Fitting a nanobody to HMG-CoA reductase

How does a binder grip a surface that mixes greasy side chains, exposed backbone and charge? This site on hydroxymethylglutaryl-CoA reductase from an Anaerolineae bacterium offers nonpolar groups to cover, peptide groups that need hydrogen-bond partners, and charged residues that are costly to bury. All structures and binding outcomes here are computed, and none has been measured in the laboratory.

Target sequence: MSAVPSFLLKKLYLKGSLRNTERGFEFRIKNTLAPGTIVGLASLRVDGREVPLEVVTVAWEGGEARAAEVSPESPLSFGLNVEATLRVEGEQLPAGAHQISLTVVTKEVGKLTIPIADSV

Starting nanobody: QVQLVESGGGLVQAGGSLRLSCAASGFTLSGSHSYWYRQAPGKEREWVAAILAGDDETRYADSVKGRFTISRDNAKNTVYLQMNSLKPEDTAVYYCNVLKAVNDKYSEQYWGQGTQVTVSA

Co-folded model of the target and the binder:
Amino acid sequence: MSAVPSFLLKKLYLKGSLRNTERGFEFRIKNTLAPGTIVGLASLRVDGREVPLEVVTVAWEGGEARAAEVSPESPLSFGLNVEATLRVEGEQLPAGAHQISLTVVTKEVGKLTIPIADSV
Amino acid sequence: QVQLVESGGGLVQAGGSLRLSCAASGFTLSGSHSYWYRQAPGKEREWVAAILAGDDETRYADSVKGRFTISRDNAKNTVYLQMNSLKPEDTAVYYCNVLKAVNDKYSEQYWGQGTQVTVSA
């Protein structure tokens, strides 16, 4: 059970930010919850299908990291009001509505799943 | 030291009311989101209500909407849960929870010890 109510997790997603790119698609999140430390990305699912983390990059002002390399030994600091972009390489999304689930592991509260619903 | 202490639980008949309190020490509640959770015997802990830092926006689980009200008294550094129209299925240990910023990069989660609410038919 998540220690964070789902309505707050939904607020982390920047509505309207889901878009296709030349090499795949991307979306953005903003930490509106509390300062935190990401010690891993557990999964990214798109319309029920798991995306290999090897094709996912997390980008923010001042840097980026490969999602598969985030670990307790190489964590990401995710401060209050920090924006991050999740860039996914692969197939672009078909036009229309999509459901995305991003699960991260945090030092502070453990696993959190950010539910994302948007359209391209 | 940071501490959350719940009080106000007890035995009440169905249809009755109770007011729970969560007093905080060692930090100021108004700067953090505050939550009430509950756990019935043999069940997982579930979220009940939230009051957000800053704008005091409140949100409730569907099972308690219209019956429970969360509020905060900043002068007393205390969060309340007013529980009206209580039902036997509201029987649980009620916990106060806060995710408190330690600095601009790190937070800590705090739980109270809980207060028992028992609603008899």

Residues are numbered sequentially along each chain, without an antibody numbering scheme. Mutations always belong to the nanobody, and each variant is built on and compared with the incumbent, the best design so far.

What happens with L29I in CDR1 and R59Q in CDR2?

Prediction: Binding improves, and this variant becomes the incumbent. The binder's R59 lies against target F7 but puts a positive charge near target K11. Glutamine keeps the packing and plausibly relieves the repulsion, though neither mutation is tested alone. Position 29 has no lasting contact either way. Elsewhere, binder H33 trades packing on target L8 for a hydrogen bond to the backbone of target L33, and binder L99 leaves target V109.

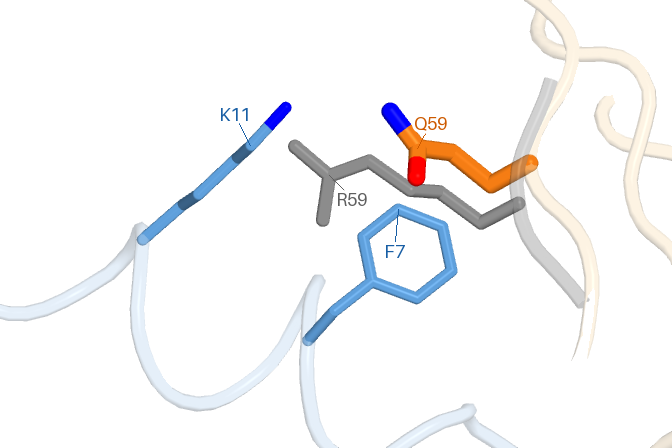
R59Q beside target F7 and K11, with the old side chain gray, the new one orange and the target's residues blue. Here and below, any dashes link polar atoms that lie close in one sampled model; a bond that most other predictions lack is treated as absent in the text.

What about L52I in CDR2, with K105R and Q109N in CDR3?

Prediction: The trio improves binding and is carried forward. The binder's K105 only grazes target P35, G36, T37 and S77, whereas R105 forms a backbone-to-backbone hydrogen bond with G36, which may anchor the loop. Binder position 52 still covers target F7 and L8, and position 109 still meets target V109. Credit belongs to the set.

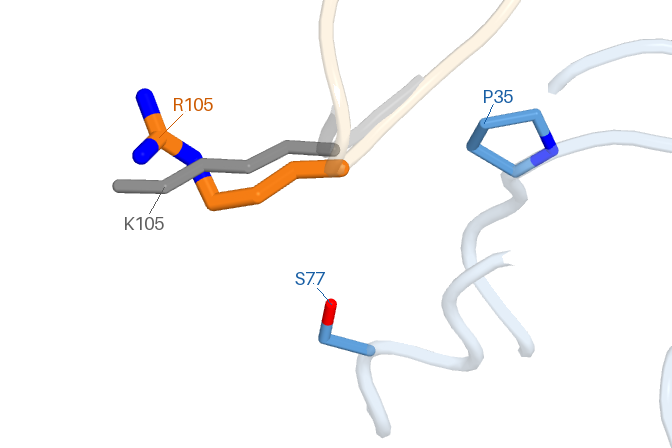
K105R near target P35 and S77.

How does S107H in CDR3 fare?

Prediction: It severely impairs binding, and no reliable pose emerges. The incumbent's S107 hydrogen-bonds to the backbone of target P35 through both its main chain and its hydroxyl, while its main chain also bonds to target E108. A histidine ring is probably too bulky for so close an approach.

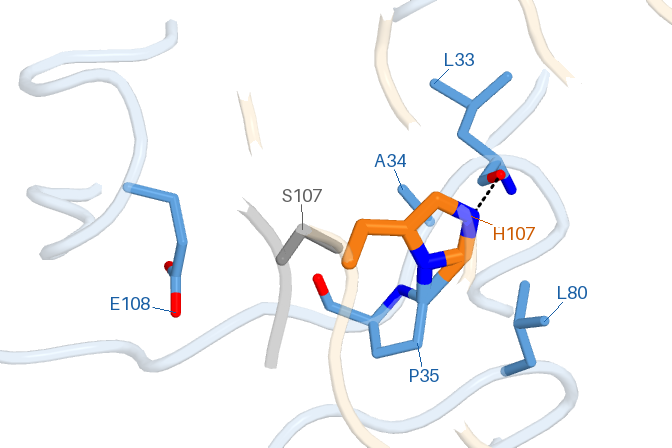
S107H with target L33, A34, P35, L80 and E108.

And S107L at the same position?

Prediction: Binding is again greatly impaired, with no dependable placement on the target. Leucine lacks the hydroxyl that bonds to target P35 and takes up more room. With both a polar and a nonpolar replacement faring badly, the position seems to need serine's small size, and perhaps its hydroxyl too.

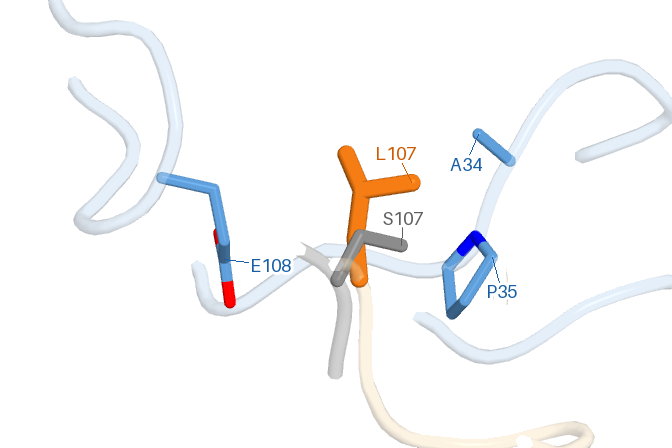
S107L beside target A34, P35 and E108.

What comes of L99M, D104L and R105L in CDR3?

Prediction: Together they sharply impair binding, leaving the pose uncertain. In the incumbent, L99 rests on target L33 and A34, D104 skims target P35, G79 and L80, and R105 bonds to the backbone of target G36. Replacing charged loop residues with leucines may change the loop's shape, but blame cannot be assigned.

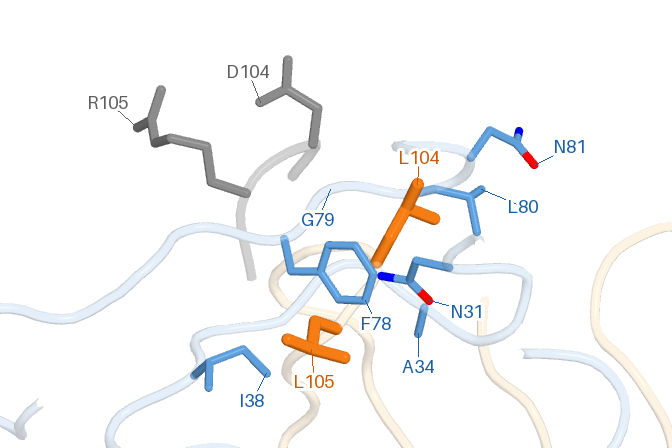
R105L and D104L, laid onto the earlier design's pose, near target A34, G79 and L80.

What do Y35G in CDR1 and L99F and A101G in CDR3 do?

Prediction: Binding is heavily impaired, and no convincing complex forms. All of these binder positions supply nonpolar packing: Y35 on target P5 and L8, L99 on target L33 and A34, and A101 on target P35. The glycines presumably leave gaps, while phenylalanine may crowd its neighbors.

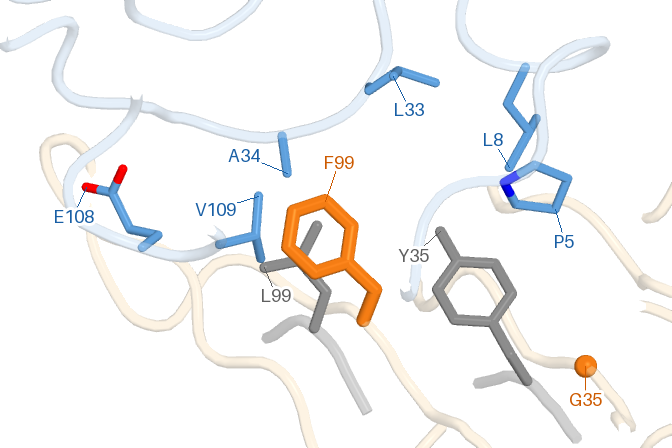
L99F and Y35G with target P5, L8, L33 and A34.

How about I52R, R105N and Y106R?

Prediction: This combination badly impairs binding and yields no trustworthy pose. Arginine at 52 puts a charge where isoleucine covers the greasy target F7 and L8, a likely penalty. The variant also replaces the binder residue that bonds to target G36, along with Y106, which only brushes the target, so the cause stays open.

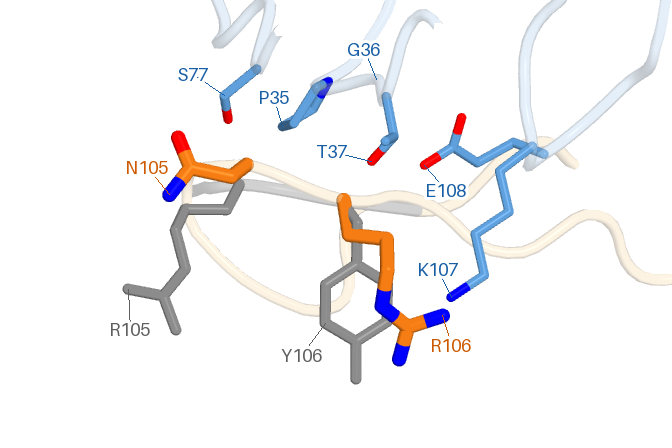
R105N and Y106R near target P35, G36, T37 and E108.

What follows from N103P, R105N and Y106F in CDR3?

Prediction: Binding is strongly impaired, without a settled pose. The incumbent's N103 and Y106 only skim target P35 and its surroundings, but proline restricts the backbone and could disturb the nearby bond from R105 to target G36. Every variant that replaces R105 fares badly, though always alongside other mutations.

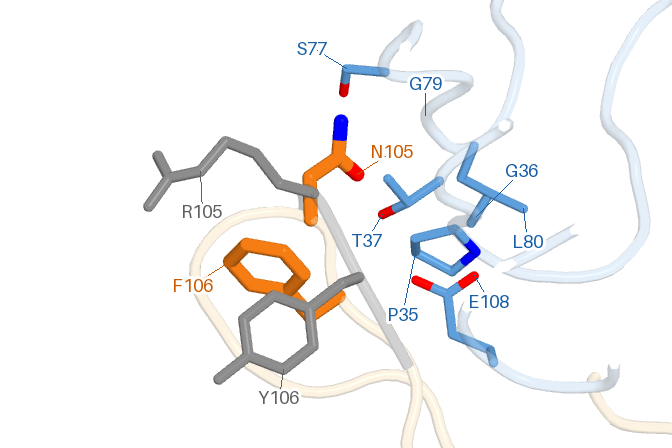
R105N and Y106F near target P35, G36, S77 and E108.

Where do A101T, Y106S and N109D lead?

Prediction: They impair binding by a wide margin, and the pose is unresolved. Threonine adds bulk where binder A101 meets target P35, serine removes a lightly contacting ring, and aspartate brings charge where binder N109 lies on nonpolar target V109. Any of these could contribute.

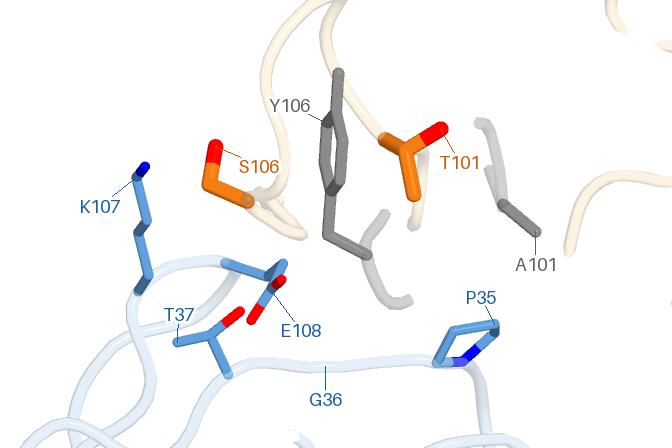
A101T and Y106S, laid onto the earlier design's pose, near target P35, G36 and E108.

What does Y35F do by itself?

Prediction: It improves binding, making this variant the incumbent. The binder's ring covers target P5 and L8 both before and after, so only the hydroxyl is gone. The likely explanation is that this nonpolar patch offers little in return for burying a polar group.

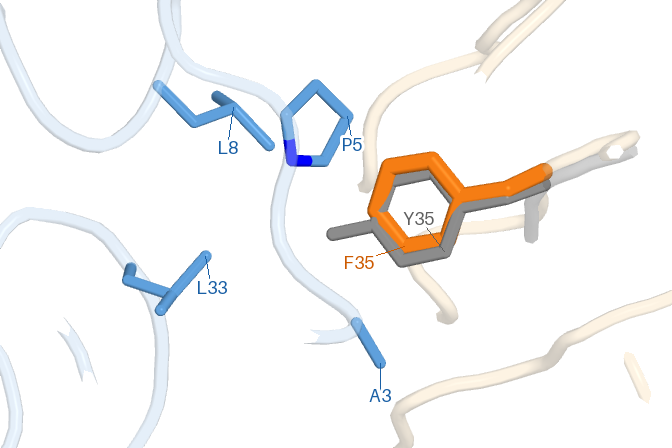
Y35F among target A3, P5, L8 and L33.

What is the effect of F35I, D104K and Y106R?

Prediction: Binding is essentially unchanged, so the incumbent stays. Isoleucine at 35 keeps target P5 but loses L8, while binder positions 104 and 106 remain at the fringe of the interface. They appear to tolerate positive charge, although opposing effects could be cancelling.

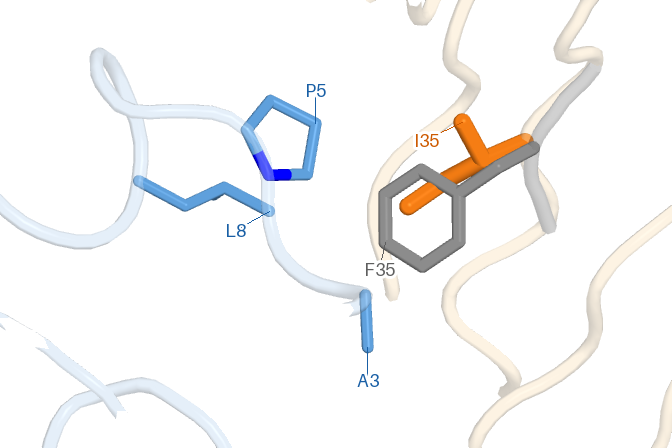
F35I with target A3, P5 and L8.

How does I52F in CDR2 compare?

Prediction: This mutation impairs binding. Phenylalanine still reaches target F7 and L8, but binder A50 loses F7 and binder E57 loses its salt bridge to target K11. The larger ring seems to displace its neighbors, and new packing between binder R45 and target M1 does not compensate.

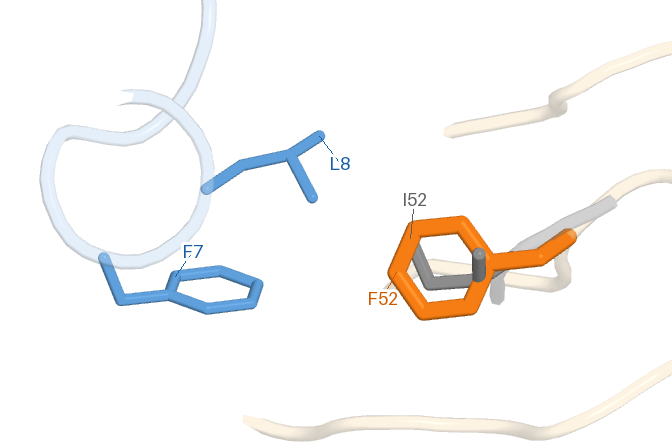
I52F against target F7 and L8.

What happens with F35Y, L99I and Y106M?

Prediction: Binding is greatly impaired. The restored tyrosine still covers target P5 and L8, and position 106 stays peripheral, but binder I99 touches target V109 in place of L33 and A34. Binder I52 loses target F7, and S107 loses its main-chain bond to target P35. These losses suggest a poorer fit, despite a new bond from binder N109 to the backbone of target E108.

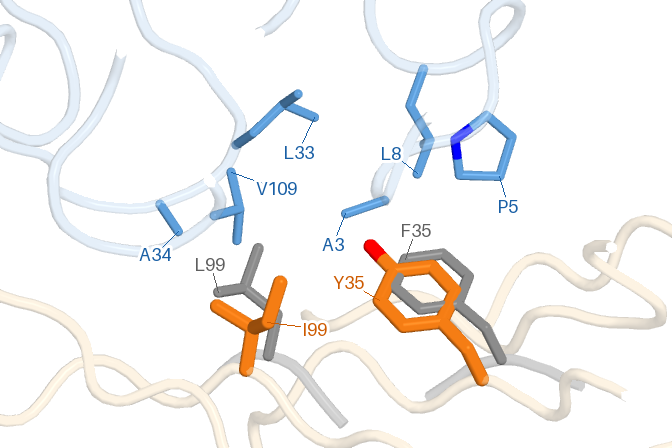
F35Y and L99I with target P5, L8, L33, A34 and V109.

And F35L, D104E and N109D?

Prediction: The set impairs binding severely. Binder position 35 moves from target P5 and L8 to F7, and E104 has no persistent contact. Binder D109 leaves target V109 for a salt bridge with target K11. Such changes of partner suggest that the nanobody has shifted, so a new salt bridge need not mean a better interface.

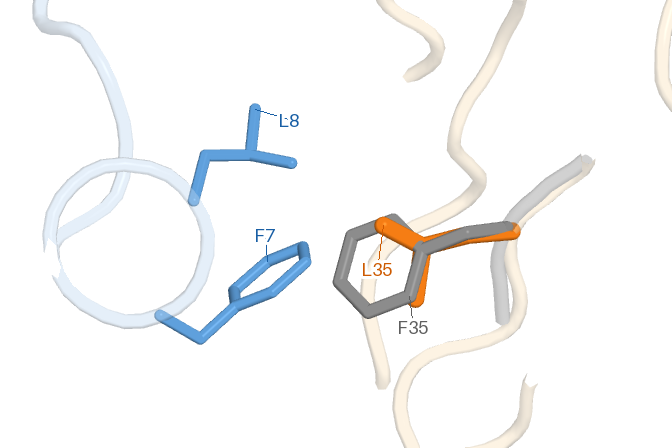
F35L near target F7 and L8, with the old binder laid onto the new pose.

What does N97T in CDR3 change?

Prediction: Binding stays about level, and the mutation is not kept. Either residue only grazes target A3. Binder Y37 gains a hydrogen bond to the backbone of target S2, with no evident benefit.

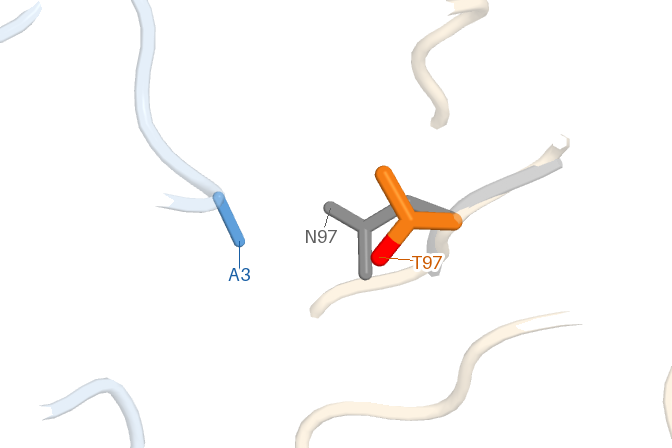
N97T beside target A3.

How does N109F in CDR3 fare?

Prediction: Binding is sharply impaired. Phenylalanine keeps asparagine's contact with target V109 and adds target A3, so the contacts do not explain the loss. The ring may simply be too large here.

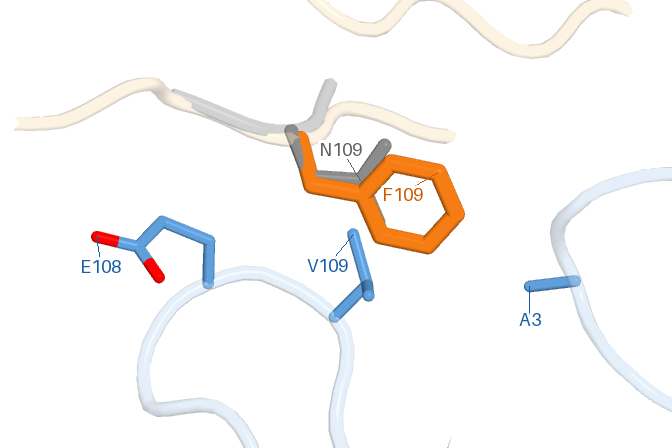
N109F with target A3, E108 and V109.

The best design overall is the Y35F variant, which carries L29I, Y35F, L52I, R59Q, K105R and Q109N. It has a confidently modelled interface and is predicted to bind far better than the starting nanobody.

Final sequence: QVQLVESGGGLVQAGGSLRLSCAASGFTISGSHSFWYRQAPGKEREWVAAIIAGDDETQYADSVKGRFTISRDNAKNTVYLQMNSLKPEDTAVYYCNVLKAVNDRYSENYWGQGTQVTVSA

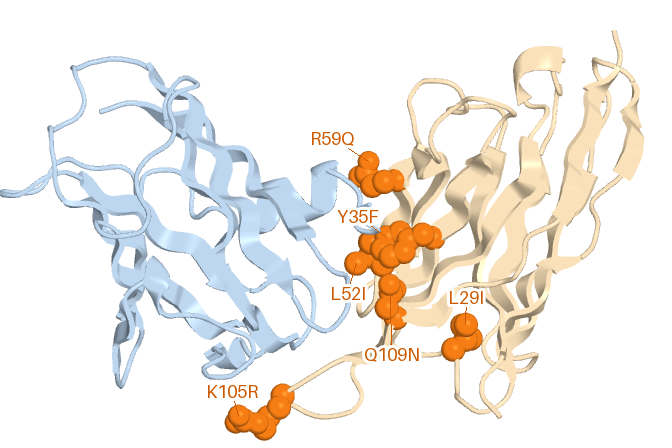
The final complex, with the target pale blue, the binder pale orange and side chains that differ from the start as orange spheres.

What, then, does this target want? The predictions favor well-fitted nonpolar cover for target P5, F7 and L8, supplied by binder F35, W47, A50 and I52. Near target K11 they favor the negative E57 and a neutral residue at 59. Binder H33 and Y37 hydrogen-bond to the target backbone, at L33 and at A3 and V4 respectively. Along target L33 to G36, the favored arrangement has binder L99 and the small A101 for packing, with R105 and especially S107 for backbone hydrogen bonds. A compact, neutral residue at 109 suits target V109.

The predictions argue against larger residues at binder position 107, aromatic rings at 52 or 109, and a hydroxyl on the ring at 35. Less certainly, because these are tried only in combination, they also disfavor charge at 52 or 109 and replacing L99, A101 or R105.